The target was a DUF4333 domain-containing protein from an unclassified Pseudonocardia, possibly a single domain of it, with the sequence: MVWPGWAVTVTLDQEALQAGVRTVLIEDYQLTVTAAVQCPAGVAVLPGQRFACLTAIDGEAAEVTGVVLTVDGRYQVDWA

The starting design was an 88-residue minibinder with the sequence: SSSKEALEEAMKELLAAMEKFIKEAEKVNPEKAEEIKKIAEEGVKTGDVKKAFIALKKAHDLGNKELTKKGAEFVKAFLKVARKAREA

The site combined the hydrophobic target residues Y29, L31, I57 and W79 with Q30, the terminal A80 and the acidic D28, D58, E60 and D78. The binder met this surface with its third and fourth helices. All structures and outcomes were computed rather than measured, each effect coming from a comparison of predicted interfaces. Every variant was built on, and judged against, the best design so far, here called the reference.

The first swap, T68V, replaced a threonine in the binder's fourth helix that rested against target Y29. It was flagged as probably binding more tightly than the starting design, and this prediction made it the reference. Valine kept the contact with Y29 and added target Q30. The two side chains are similar in shape, so a methyl group presumably suited this spot better than a hydroxyl.

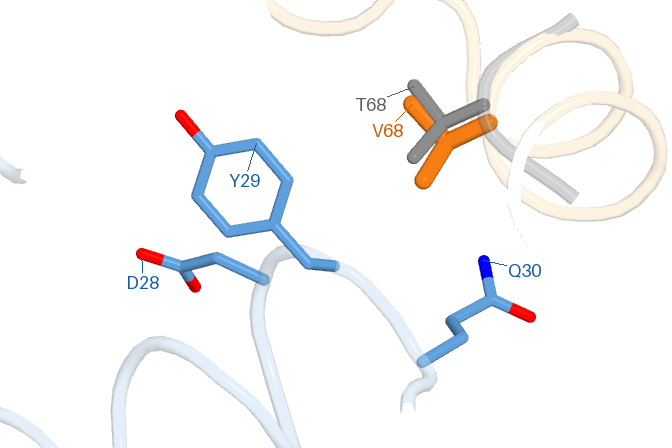
T68V beside target D28, Y29 and Q30, with the old side chain in gray, the new one in orange and target residues in blue. The close-ups each come from a single predicted structure, whose polar contacts are dashed; some don't hold up in repeat predictions, and the text doesn't count them.

R83K exchanged an arginine in the same helix that formed a salt bridge with target E60. Introduced into the reference, it left predicted binding about the same and was not kept. Lysine lay against E60 without the bridge, suggesting that this ion pair contributed little.

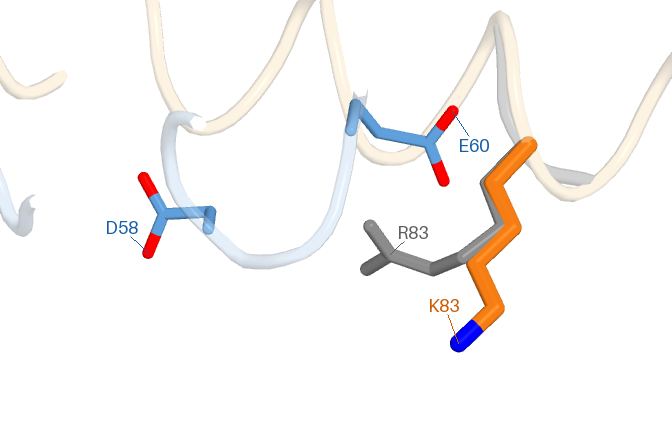
R83K with target D58 and E60.

F53V altered a third-helix phenylalanine that sat against target L31, I57 and W79. The variant was predicted to bind far less tightly than the reference. It could not be placed reliably on the target, probably because valine is too small to span the hydrophobic patch that the ring had covered.

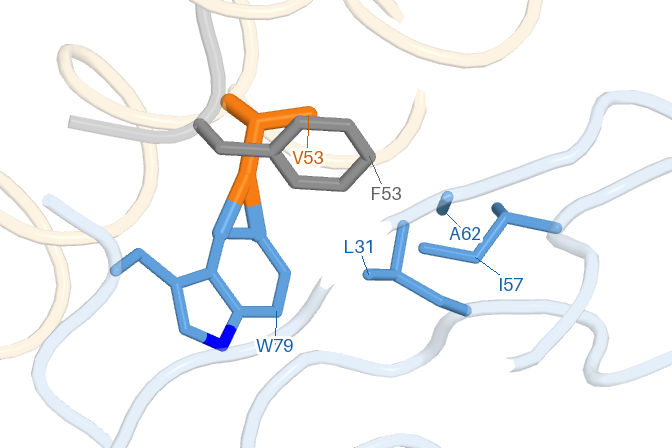
F53V among target L31, I57, A62 and W79.

I54R changed the neighboring isoleucine, which touched target W79 and A80. The swap was expected to be neutral for binding, and the reference stood. Arginine retained only A80, while binder K57 lost target W79 and binder V75 lost target L31. The contacts do not explain why these losses were tolerated.

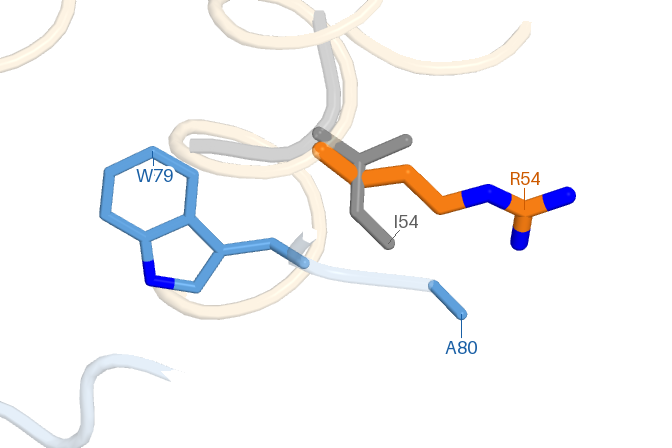
I54R next to target W79 and A80.

K57T replaced a third-helix lysine lying along target D78 and W79. The prediction marked it as much looser than the reference. Threonine only grazed target Y29, V77, D78 and W79. Lysine probably suited this position because its long chain could cover the indole while carrying a positive charge near the aspartate.

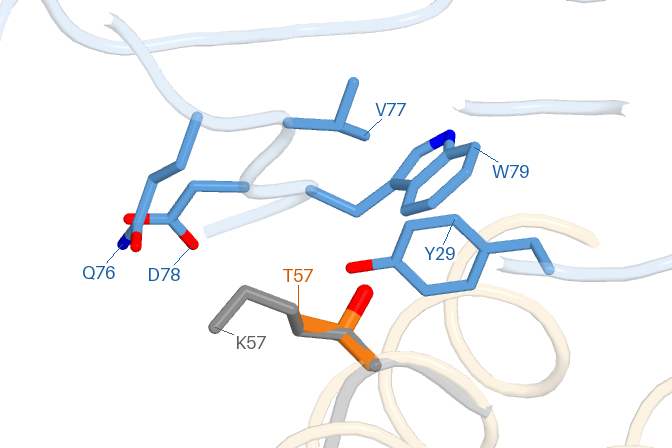
K57T with target Y29, Q76, V77, D78 and W79.

L79D put aspartate in place of a fourth-helix leucine that contacted target I57 and E60. In the reference background, it severely impaired modelled binding. No dependable binding arrangement emerged. The likely cause was twofold: hydrophobic contact with I57 was removed, and a negative charge was brought near target D58 and E60.

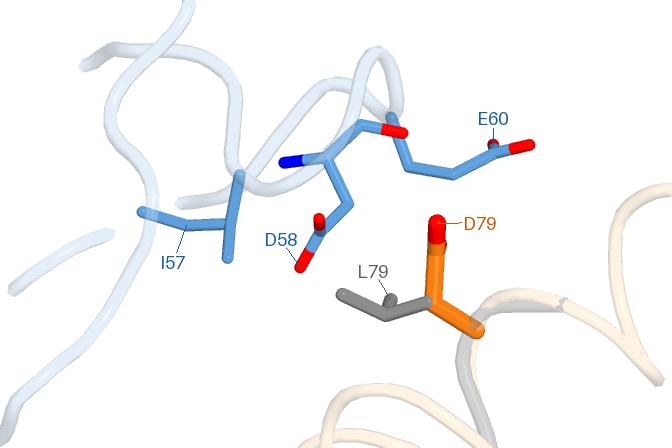
L79D laid onto the reference pose, with target I57, D58 and E60.

L56M exchanged a third-helix leucine that leaned on target Y29 and L31. This variant was computed to bind far more weakly than the reference. Methionine kept both partners and reached target W79, but binder K65 lost its backbone hydrogen bond to target Q30, binder V75 its contact with target L31, and binder K76 its salt bridge with target D58. The longer side chain may have shifted the fourth helix on the target.

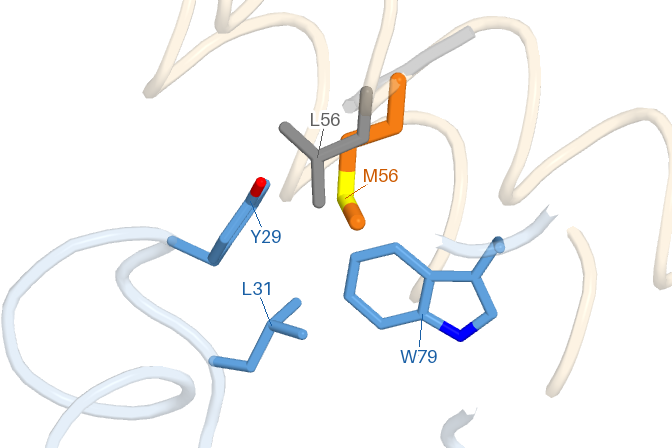
L56M beside target Y29, L31 and W79.

I54F/K65S changed both the isoleucine against target W79 and A80 and the fourth-helix lysine with the backbone hydrogen bond to target Q30. The pair was predicted to be detrimental relative to the reference. Both positions kept their contacts, and binder K50 even gained a salt bridge with target E63. The contacts thus offer no explanation, and neither swap can be singled out.

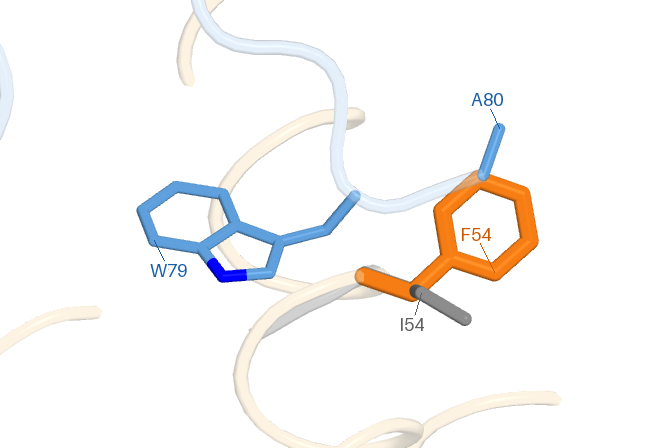
I54F with target W79 and A80.

F53D placed aspartate where the binder's phenylalanine met target L31, I57 and W79. Its predicted binding was flagged as far looser than that of the reference. As with valine, no credible placement was found. Since a small nonpolar residue and a small charged one both fared poorly, loss of the large ring was the likely common cause.

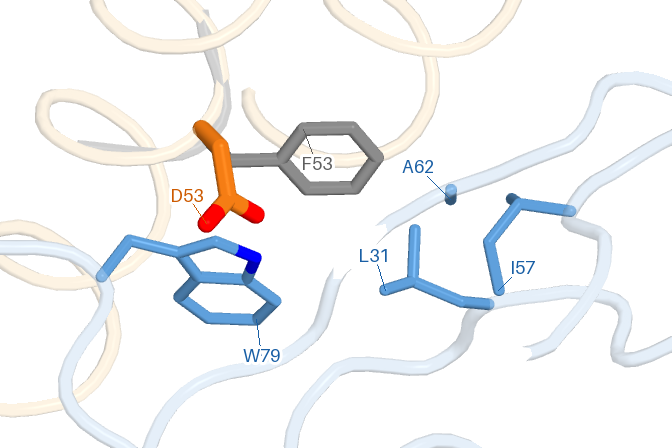
F53D laid onto the reference pose, with target L31, I57, A62 and W79.

L56V/K65F shortened the leucine against target Y29 and L31 and put a ring at the position bonded to target Q30. Swapped into the reference, the pair greatly weakened predicted binding. The binder's position became uncertain. The result was compatible with a need for leucine's shape at position 56, although K65F could equally have been responsible.

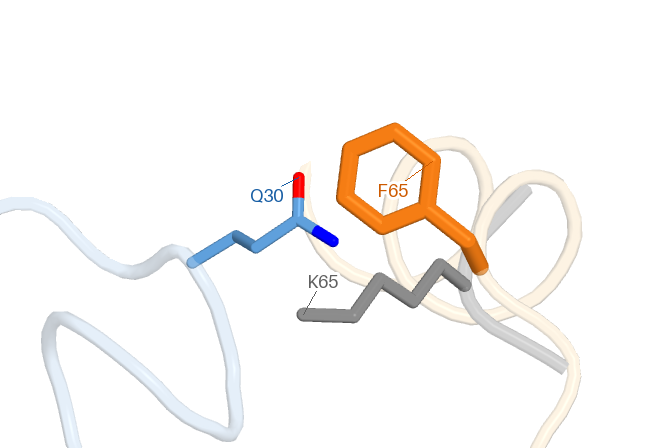
K65F laid onto the reference pose, beside target Q30.

K76E reversed the charge of the fourth-helix lysine paired with target D58. The variant was expected to bind much less tightly than the reference. It had no well-defined place on the target, plausibly because attraction to D58 had turned into repulsion.

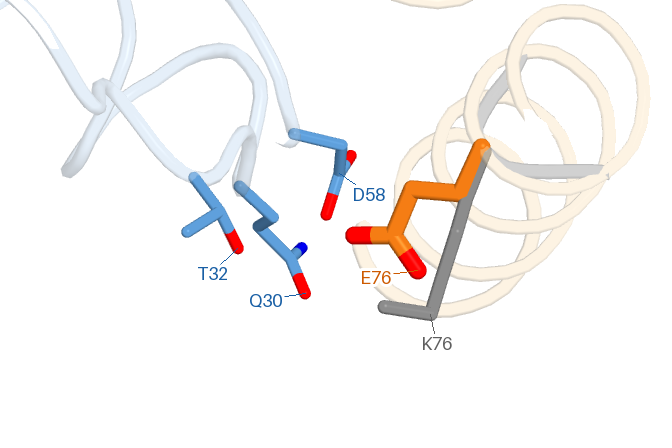
K76E laid onto the reference pose, with target Q30, T32 and D58.

K69L replaced a fourth-helix lysine that only brushed target Q30. Relative to the reference, it was computed to be unfavorable for binding. Leucine made fuller contact with Q30, but the backbone hydrogen bond between binder K65 and that residue disappeared. The added packing may have been worth less than the bond it cost.

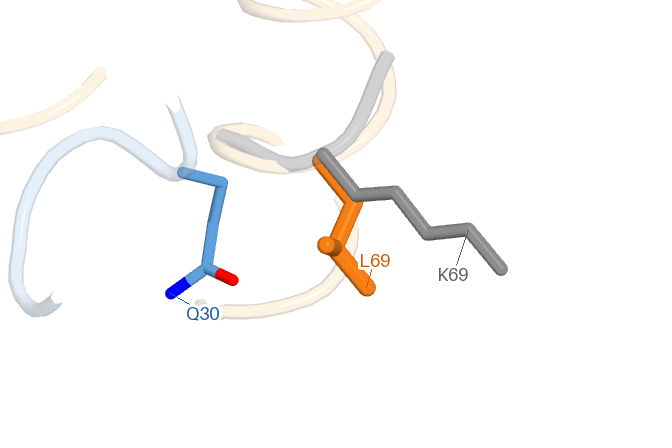
K69L beside target Q30.

H60E/K69P changed the same lysine together with a third-helix histidine that lay against target D28 and Y29. The prediction pointed to far looser binding than the reference. No trustworthy complex was obtained. Glutamate could have been repelled by D28, and proline could have distorted the fourth helix, but the two effects were not separated.

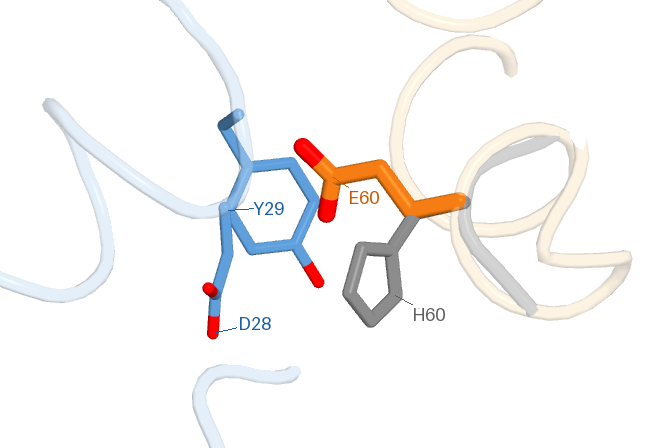
H60E laid onto the reference pose, with target D28 and Y29.

R86I exchanged an arginine near the binder's C-terminus that formed a salt bridge with target E60. Placed in the reference, it impaired predicted binding. Isoleucine made no consistent contact with the target. This bridge to E60 therefore appeared to matter more than the one from binder R83, although that position had kept its positive charge when tested.

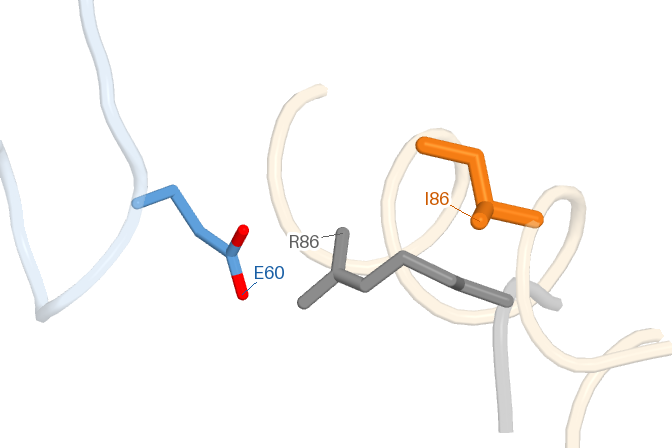
R86I with target E60.

K76H put histidine in place of the lysine that bridged to target D58. The variant was predicted to bind more tightly than the reference and succeeded it, carrying T68V along. Histidine packed against target L31, T32 and D58 and formed a hydrogen bond to the backbone of T32. A compact ring offering both packing and a polar nitrogen seemed to outweigh the salt bridge.

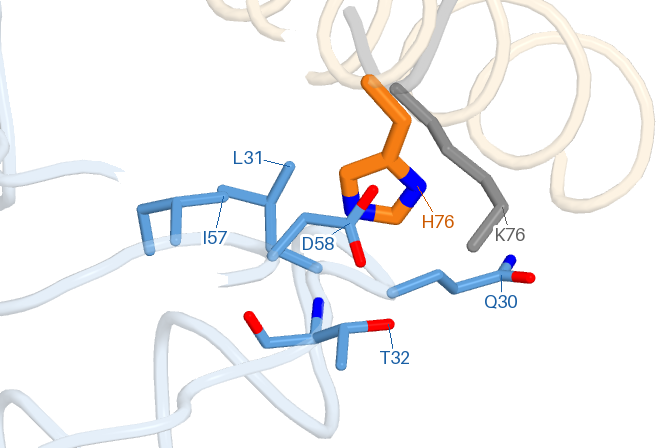
K76H among target Q30, L31, T32, I57 and D58.

M11K/V49Q changed residues in the binder's first and third helices, neither of which had lasting contact with the target. The pair was expected to benefit binding and became the new reference. Binder K11 still made no regular contact, whereas Q49 hydrogen-bonded to the backbone of target A61 and rested on target A62. Binder F53 also gained A62, while binder R83 lost its salt bridge with target E60. The contacts suggested that glutamine had extended the interface along this target strand, but neither swap was tested alone.

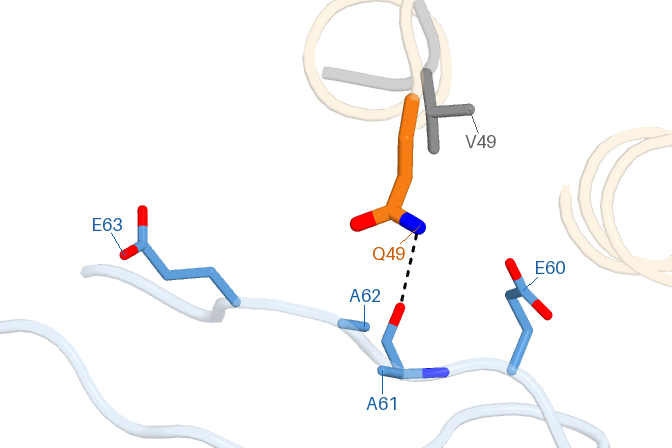
V49Q with target E60, A61, A62 and E63.

H76F replaced the histidine that touched target L31, T32 and D58 and bonded to the T32 backbone. It was flagged in the prediction as far looser than the reference and was discarded. The binder could no longer be positioned with confidence. Phenylalanine is larger and lacks ring nitrogens, so histidine's advantage probably lay in its hydrogen bonding or size rather than in aromatic character alone.

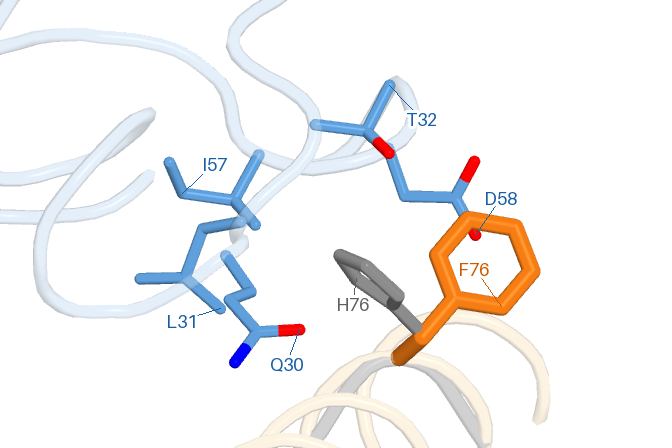
H76F laid onto the reference pose, with target Q30, L31, T32, I57 and D58.

The best design overall carried M11K/V49Q/T68V/K76H. Its interface was modelled with confidence, and it was predicted to bind far better than the starting design. Its sequence was: SSSKEALEEAKKELLAAMEKFIKEAEKVNPEKAEEIKKIAEEGVKTGDQKKAFIALKKAHDLGNKELVKKGAEFVHAFLKVARKAREA

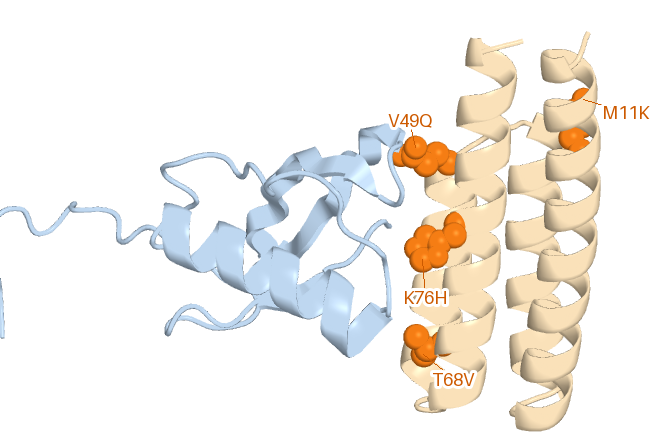
The final complex, with the target in pale blue, the binder in pale orange and the side chains that differ from the start as orange spheres.

Taken together, the predictions favored a binder that covered the target's hydrophobic residues with closely fitting side chains: a large ring at position 53 against target I57 and W79, leucine at 56 against target Y29 and L31, leucine at 79 against target I57, and a small nonpolar residue at 68 beside target Y29 and Q30. Around this core they favored long basic side chains at 57, beside target D78 and W79, and at 86, facing target E60. They also favored polar groups able to reach the target's backbone, namely histidine at 76 and, in combination with M11K, glutamine at 49. Binder position 54 tolerated arginine and position 83 lysine, without gain. The changes to avoid were smaller residues at 53 or 57, methionine at 56, phenylalanine at 76, leucine at 69, and acidic side chains facing the hydrophobic patch or the target's own carboxylates.